Changing a nanobody against the DUF4351 domain-containing protein from Clostridium, one candidate at a time

The target is the DUF4351 domain-containing protein from Clostridium, and the binder is a nanobody, a single antibody domain that usually binds through three loops, CDR1 to CDR3.

Target sequence: MKQKVRKETEKETRKQERENIRLKDIERVKNLLTKKFGVLNNGYNKKIEGLDSDTLNLIIDDILDVENIKDLEKYFL

Starting nanobody sequence: QVQLVESGGGLAKPGGSLRLSCVATGTSSRIPVMGWYRQAPGKDRELVAEIRGSGRTNYADSVKGRFTISRDDAKNAVYLQMSDLKSEDTAVYYCNIRELSRSGGYVRPEEYWGQGTRVTVSS

The two are predicted to dock like this:
């Protein structure tokens, strides 16, 4: 009983930590895009929120080379 | 199903040129990263060049100034123009892509590899 509860708590903690990292990456992407292009419309905000950290980091890596926000369509489904 | 079809390998003399091609089929158009890796006998697979959907490129130091990567998004294709070939460029060259898919509730990149095309540079 106690060992099973401890394992479940550790699993939930790791999941929460991954989600916290993802949420930080989302805010970083939104801040960078807002700084470069101005206020993002709701469609882009929702699309960014649906990305995992690996995809978010690909956008961060490319952001200096992006001339138009439409060029980011390769990063969304 | 995703398939990567490589072509353009073969035998070259030092100082020669080859152009590798790779076409992805069974994919969407959402491919943020395409690239080429190579593996020489007895060595680990190493990055040669990659190109982002933005056009940003990254090259291994050993090939800078000699190799040029490009992509054609209409064809889902990536190319490697190899010039001034050297014996140390002898390897199997592998096409690699990272295509977006929905997994675990989020959009993430999924990696795919080609079967490889052999490049031999010898005098």
């Amino acid at each position: 009983m106690k060992q099973k509860v401890r394992k479940e708590t550790e699993k939930e903690t790791r999941k929460q930590e991954r989600e916290n990292i993802r949420l930080k990456d989302i805010e970083r992407v939104k801040n960078l895009l807002t700084k470069k292009f101005g206020v993002l419309n709701n469609g882009y905000n929702k699309k960014i929120e649906g990305l995992d950290s690996d995809t978010l980091n690909l956008i961060i890596d490319d952001i200096l080379d992006v001339e138009n926000i439409k060029d980011l369509e390769k990063y969304f489904l | 199903q995703v398939q990567l079809v490589e072509s353009g390998g073969g035998l070259a003399k030092p100082g020669g040129s080859l152009r590798l091609s790779c076409v992805a089929t069974g994919t969407s158009s959402r491919i943020p990263v395409m690239g080429w890796y190579r593996q020489a006998p007895g060595k680990d697979r190493e990055l040669v060049a990659e190109i982002r959907g933005s056009g940003r490129t990254n090259y291994a130091d050993s090939v800078k100034g000699r190799f040029t990567i490009s992509r054609d998004d209409a064809k889902n294709a990536v190319y490697l123009q190899m010039s001034d070939l050297k014996s140390e460029d002898t390897a199997v060259y592998y096409c690699n892509i990272r295509e977006l898919s929905r997994s675990g509730g989020y959009v993430r990149p999924e990696e795919y590899w080609g079967q490889g095309t052999r490049v031999t540079v010898s005098s």

The structures here are computed, not measured, and so is every effect on binding, which is judged from how a structure prediction model rates the interface. Residues are numbered sequentially along each chain as shown.

The first candidate carries R30K + Y106L, made in the starting nanobody, which serves as the first working design. Arg30, in CDR1, hydrogen-bonds through its side chain to the backbone of the target's Glu73 and Phe76 and lies against Lys74 and Leu77. Tyr106, in CDR3, hydrogen-bonds to the target's Glu19 and Arg22 and rests on Arg22, Gly50 and Asp52. The pair comes out ahead in the prediction and becomes the working design. Lys30 keeps the hydrogen bond to the backbone of Glu73 and still covers Lys74, Phe76 and Leu77. Leu106 gives up the hydrogen bonds but stays against Arg22, Gly50 and Asp52. Nonpolar contact may serve position 106 well enough without them, though the two replacements arrive together and neither can be credited alone.

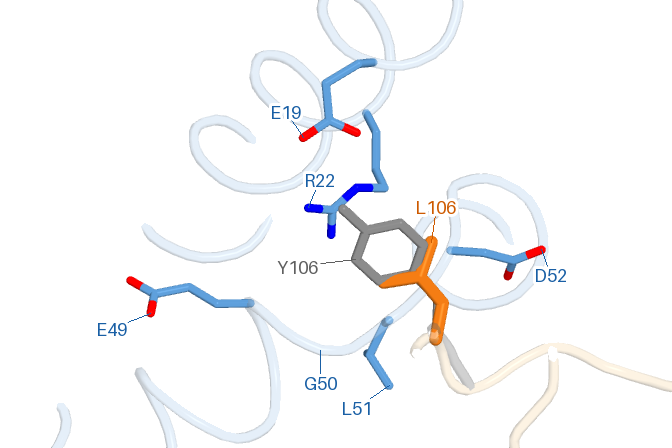
Y106L beside the target's Glu19, Arg22, Glu49, Gly50, Leu51 and Asp52, with the old side chain in gray, the new one in orange and the target in blue. The close-ups each come from a single predicted structure, whose polar contacts are dashed; the discussion ignores those that don't recur across predictions.

The next candidate is V107D. Val107 sits in CDR3, where its backbone pairs with the backbone of the target's Gly50 and Asp52 and also hydrogen-bonds to Thr55, while its side chain covers Leu51 and Leu77. Predicted binding is far weaker, and the working design stays as it is. The model finds no dependable placement for this variant, so its new contacts cannot be described. A likely reason is that aspartate puts a charged group where valine offers a nonpolar one to two leucines.

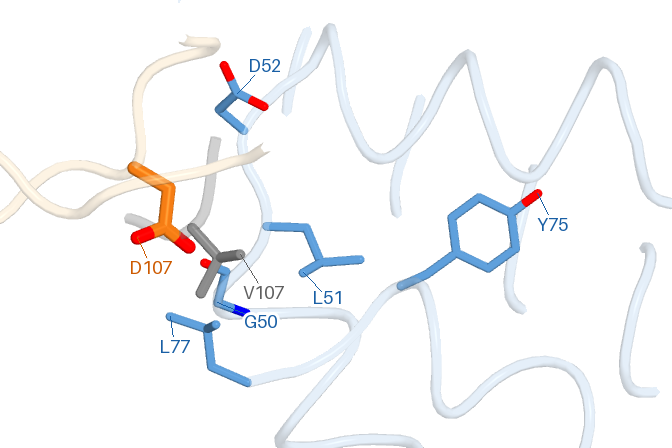
V107D laid onto the earlier design's pose, near the target's Gly50, Leu51, Asp52, Tyr75 and Leu77.

R102F changes another CDR3 residue. Arg102 lies at the edge of the interface and makes only slight contact with the target's Leu77. The candidate is expected to be a far weaker binder, and the replacement is dropped. Again the model does not settle on a pose it trusts. Arg102 touches so little of the target that its contacts do not explain so large a loss; all that is certain is that a positive charge has given way to a large aromatic ring.

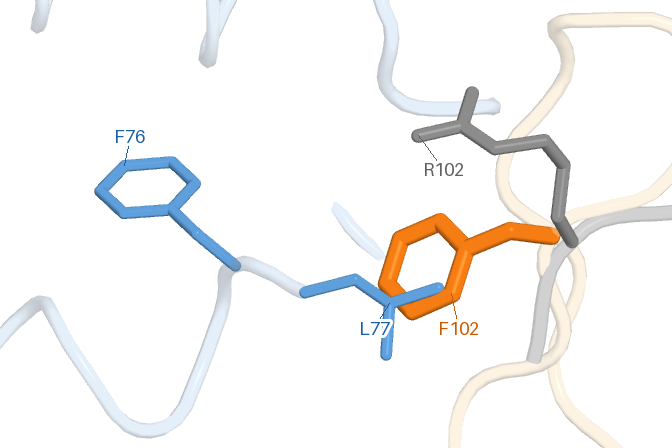
R102F laid onto the earlier design's pose, near the target's Phe76 and Leu77.

The following candidate combines G53A + S103R. Gly53, in CDR2, has no side chain to offer, but its backbone hydrogen-bonds to the target's Lys74. Ser103, in CDR3, has no steady contact with the target. The pair comes out ahead in the prediction, and both replacements are carried forward. Ala53 now rests against Lys74, while Arg103 is as free of steady target contact as the serine was. The small methyl group of alanine may add a little cover over Lys74, but the two changes were not separated, so the gain belongs to the pair.

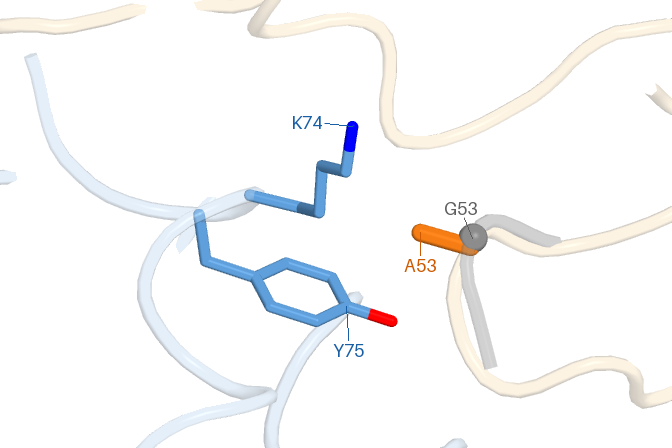
G53A beside the target's Lys74 and Tyr75.

I31Y returns to CDR1. Ile31 has no steady contact with the target in the working design. With tyrosine there, predicted binding is stronger, and the replacement is kept. Tyr31 does not touch the target steadily either. The differences lie elsewhere: the binder's Ser54 now hydrogen-bonds to Asp65 and rests against it, and Arg56 forms a salt bridge with the same aspartate, while Val33 loses its contact with Leu58 and Arg52 its salt bridge with Asp61. Any benefit from Tyr31 is therefore indirect, and the contacts do not show how it arises.

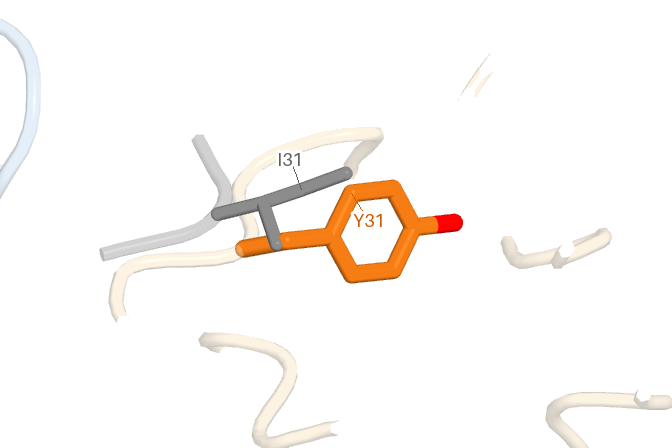
I31Y, with no target residue close enough to be drawn.

The candidate R108A concerns a CDR3 arginine that lies against the target's Asp52, its opposite in charge. It comes out far behind in the prediction, and Arg108 stays. The pose is no longer reliable, so nothing can be said about what Ala108 touches. The likely reason is that alanine is small and neutral, and so offers Asp52 neither the positive charge nor the reach of arginine.

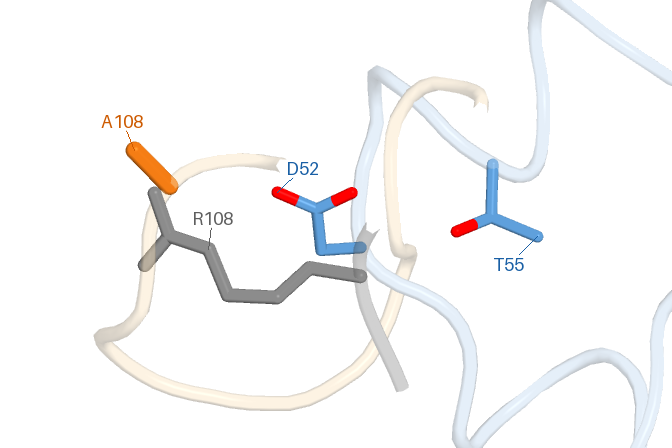
R108A laid onto the earlier design's pose, near the target's Asp52 and Thr55.

L106V revisits a position already changed once. Leu106 covers the target's Arg22, Gly50, Leu51 and Asp52. The valine version is expected to be a weaker binder, and leucine is retained. Val106 still meets Arg22 and Asp52 but loses Gly50 and Leu51. Other contacts shift both ways: Arg52 regains a salt bridge with Asp61, for example, while Ser54 loses its contacts with Asp65. The simplest reading is that valine, being smaller, fills less of this part of the interface.

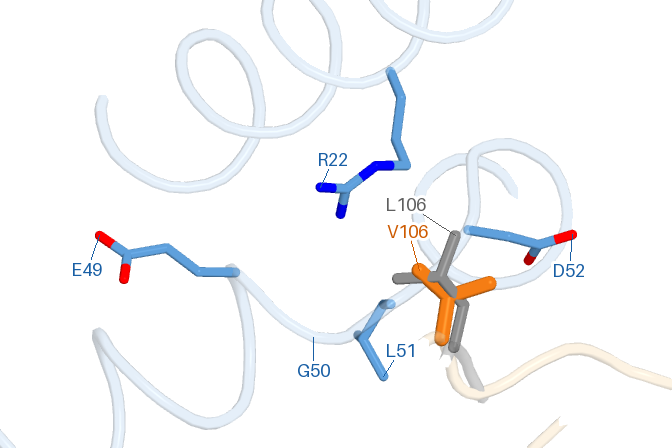
L106V beside the target's Arg22, Glu49, Gly50, Leu51 and Asp52.

S54N is a replacement in CDR2, where Ser54 hydrogen-bonds to the target's Asp65 and rests against it. Predicted binding is far weaker, and serine stays for now. No trustworthy pose comes with the asparagine, so the fate of the Asp65 contact is unknown. Asparagine is larger than serine but also polar and able to hydrogen-bond, so the contacts of the old residue do not make clear why the loss is so large.

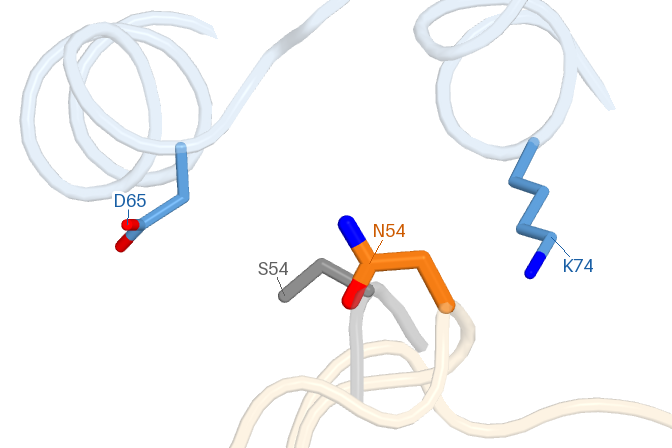
S54N beside the target's Asp65 and Lys74.

L106S tests the same CDR3 leucine with a small polar side chain. As before, Leu106 lies over the target's Arg22, Gly50, Leu51 and Asp52. The candidate comes out behind in the prediction, and Leu106 is kept. Ser106 touches only Asp52, although Arg52 elsewhere gains a salt bridge with Asp61. Serine is both smaller and more polar than leucine, which probably leaves the nonpolar surface here less well covered.

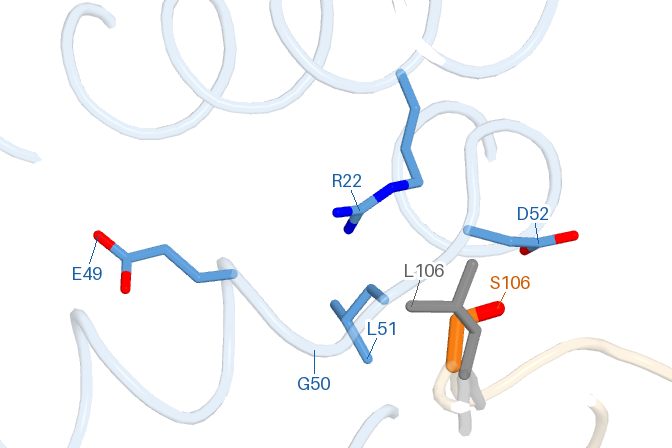
L106S beside the target's Arg22, Glu49, Gly50, Leu51 and Asp52.

P109I exchanges one nonpolar CDR3 residue for another. Pro109 rests on the target's Asp54, Thr55 and Leu58. The isoleucine version is expected to be a far weaker binder, and the working design keeps its proline. Yet Ile109 touches the same three residues. Lys30, Val33 and Leu100 even gain nonpolar contacts, while Ser54 loses its hold on Asp65 and Leu106 its contact with Leu51. Those losses may contribute, but the contacts at position 109 itself do not explain the result.

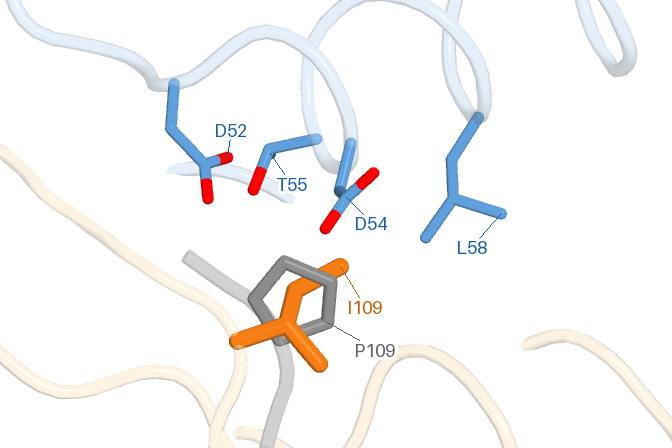
P109I beside the target's Asp52, Asp54, Thr55 and Leu58.

With A53D, a negative charge enters CDR2 where Ala53 lies against the target's Lys74. Predicted binding is weaker, and alanine stays. Asp53 does form a salt bridge with Lys74, but it also sits close to Asp62, which has the same charge. Around it, Lys30 loses its hydrogen bonds to the backbone of Glu73 and Phe76, and Ser54 loses the one to Asp65, while Arg108 gains a salt bridge with Asp52. Repulsion from Asp62 probably offsets what the new salt bridge brings.

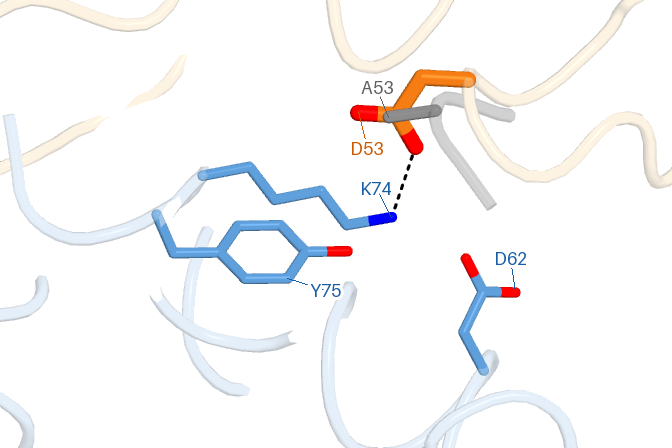
A53D beside the target's Asp62, Lys74 and Tyr75.

S54V puts a nonpolar side chain at the CDR2 position where Ser54 hydrogen-bonds to the target's Asp65 and rests against it. The candidate comes out ahead in the prediction, and Val54 joins the working design. The hydrogen bond is gone, but valine reaches more of the surface, lying against Asp62, Asp65, Lys74 and Tyr75. The wider nonpolar contact, including that with the ring of Tyr75, plausibly outweighs the lost hydrogen bond. Asparagine is also larger than serine, so size alone does not decide the matter here.

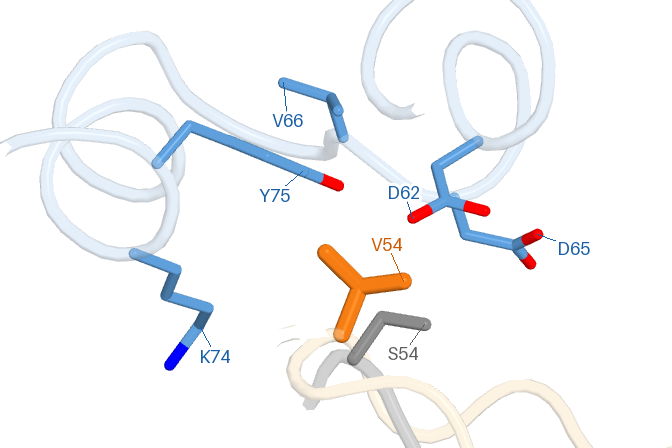
S54V beside the target's Asp62, Asp65, Val66, Lys74 and Tyr75.

R52A + R56W removes both arginines from CDR2. Arg52 lies against the target's Asp62 and forms a salt bridge with it. Arg56 forms salt bridges with Asp62 and Asp65, rests on Asp65, and hydrogen-bonds through its side chain to the backbone of Asp61. Predicted binding is far weaker, and both arginines stay. The model gives no firm pose for the double variant. Taking two positive charges away from a cluster of aspartates is the likely reason, but the pair does not show how much each arginine matters.

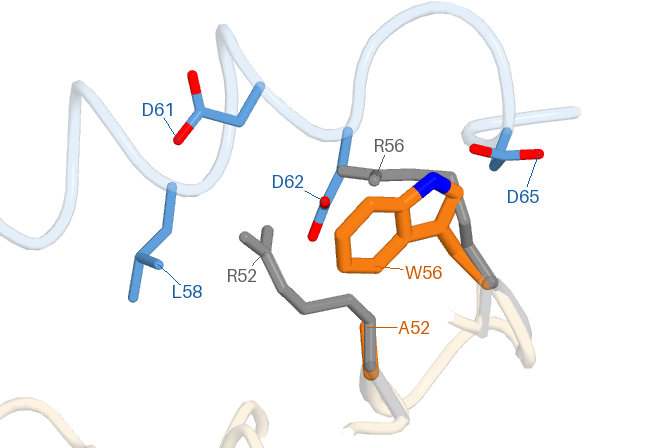
R56W and R52A laid onto the earlier design's pose, near the target's Leu58, Asp61, Asp62 and Asp65.

The candidate R98S + R102M changes two CDR3 arginines at the fringe of the interface. Arg98 only grazes the target's Leu58, and Arg102 only grazes Leu77. The pair is expected to be a far weaker binder, so neither replacement is adopted. Ser98 and Met102 make no steady contact with the target, and Val54 no longer rests on Lys74. These are small differences beside a large predicted loss, and they do not account for it. Two positive charges disappear at once, and their separate effects remain unknown.

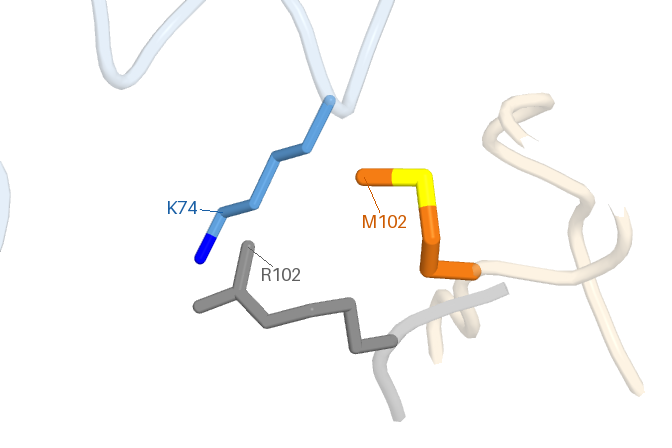
R102M near the target's Lys74, with the old binder laid onto the new pose.

R52I + L100I returns to Arg52, which lies against the target's Asp62 and pairs with its charge, and adds Leu100, a CDR3 residue resting on Tyr75. This candidate comes out far behind in the prediction, and the working design is unchanged. No reliable pose is available to show what the isoleucines touch. Isoleucine cannot supply the positive charge that faces Asp62, which may well be part of the cause, though the change at Leu100 cannot be ruled out as a contributor.

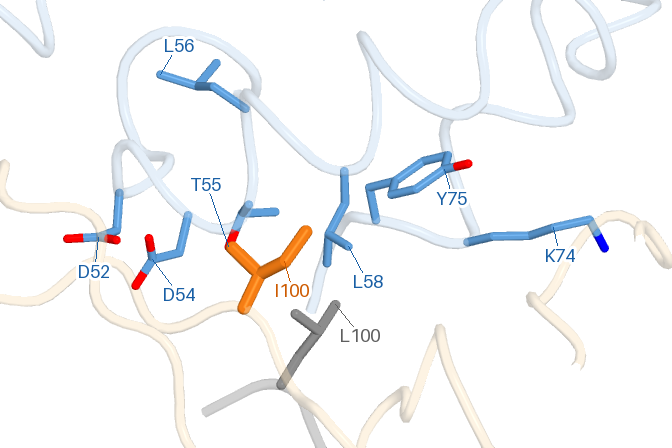
L100I laid onto the earlier design's pose, near the target's Asp52, Asp54, Thr55, Leu56, Leu58, Lys74 and Tyr75.

S101R brings a long, charged side chain into CDR3, where Ser101 makes only slight contact with the target's Leu77. Predicted binding is essentially level with that of the working design, which keeps its serine. Arg101 touches Leu77 just as lightly, and the neighboring Leu100 picks up a contact with the same residue. The new side chain probably changes little because it finds no substantial partner on the target.

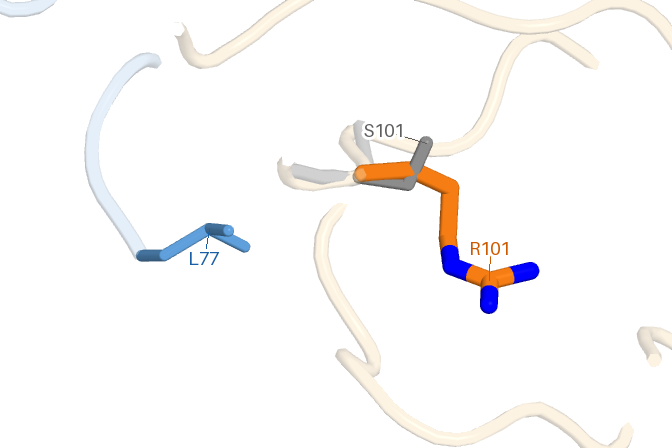
S101R beside the target's Leu77.

S28A + V107A pairs a CDR1 change with one in CDR3. Ser28 only brushes the target's Leu77. Val107 covers Leu51 and Leu77, and its backbone hydrogen-bonds with Gly50, Asp52 and Thr55. The pair is expected to be a far weaker binder, and both original residues remain. Ala28 has no steady contact, and Ala107 keeps only a faint one with Asp52, its backbone hydrogen bonds gone. Val54 and Arg56 also lose contacts with Asp65. Alanine's smaller nonpolar side chain may hold this part of the loop less well, although the change at position 28 came with it.

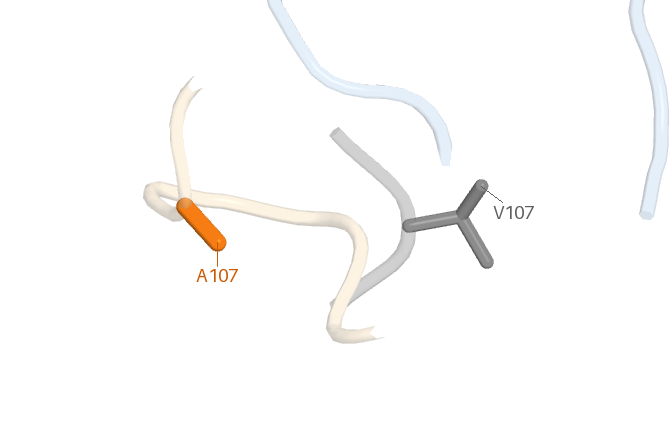
V107A with the old binder laid onto the new pose, and no target residue close enough to be drawn.

R52K keeps the positive charge in CDR2 but changes the group that carries it. Arg52 lies against the target's Asp62 and forms a salt bridge with it. The prediction puts this candidate on a par with the working design, so arginine stays. Lys52 makes the same contact and the same salt bridge with Asp62. That fits the idea that positive charge is what matters most at this position.

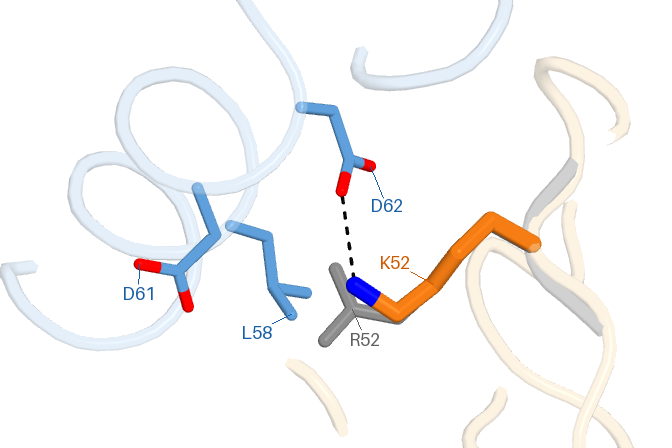
R52K beside the target's Leu58, Asp61 and Asp62.

The best design is therefore the one that took on Val54, with R30K + Y106L + G53A + S103R + I31Y + S54V relative to the start. Its predicted binding is far stronger than that of the starting nanobody, and the model is confident in its interface.

Final nanobody sequence: QVQLVESGGGLAKPGGSLRLSCVATGTSSKYPVMGWYRQAPGKDRELVAEIRAVGRTNYADSVKGRFTISRDDAKNAVYLQMSDLKSEDTAVYYCNIRELSRRGGLVRPEEYWGQGTRVTVSS

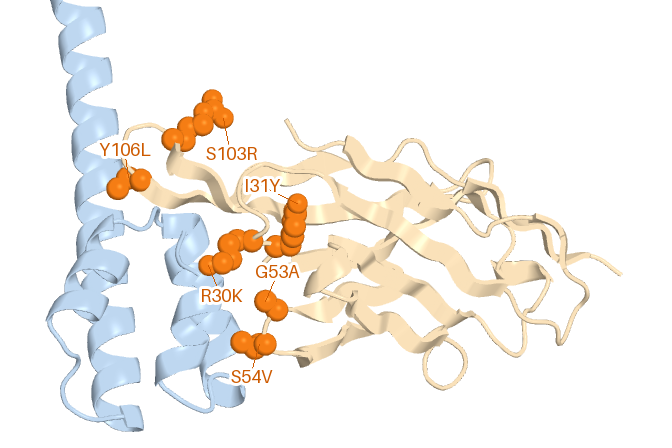
The whole final complex, with the target in pale blue, the binder in pale orange and the side chains that differ from the start shown as orange spheres.

The predictions favor a binder that matches this target's two characters: a row of acidic residues and, beside it, patches of nonpolar surface. Facing the acids, CDR2 should carry positive charge. At position 52 arginine and lysine serve equally well, while alanine and isoleucine fail in company with other changes. Arg56 makes the richer set of contacts with Asp61, Asp62 and Asp65, but it was only tested together with position 52. In CDR3, Arg108 opposite Asp52 should stay, since alanine alone costs a great deal.

The nonpolar positions are particular about shape as well as character. Position 107 wants valine: aspartate is far worse, and so is alanine, though that came with a second change. Position 106 favors leucine over valine or serine; its advantage over the original tyrosine was never isolated. Position 109 wants proline, even though isoleucine reaches the same target residues. Position 54 does best with valine, while asparagine does badly there. Position 53 suits a small, uncharged residue such as alanine, and aspartate is a poor choice so close to Asp62.

Some positions matter in ways the contacts do not show. Tyr31 helps without touching the target, and replacing Arg102 is costly both alone and alongside Arg98, so both are best left in place. Lys30 holds the backbone of Glu73 and Phe76, but its gain came jointly with Leu106. Position 101 accepts serine or arginine with little difference. Above all, the predictions advise against adding negative charge near the target's aspartates, shrinking the side chains at 106 and 107, or stripping the arginines from CDR2 and CDR3.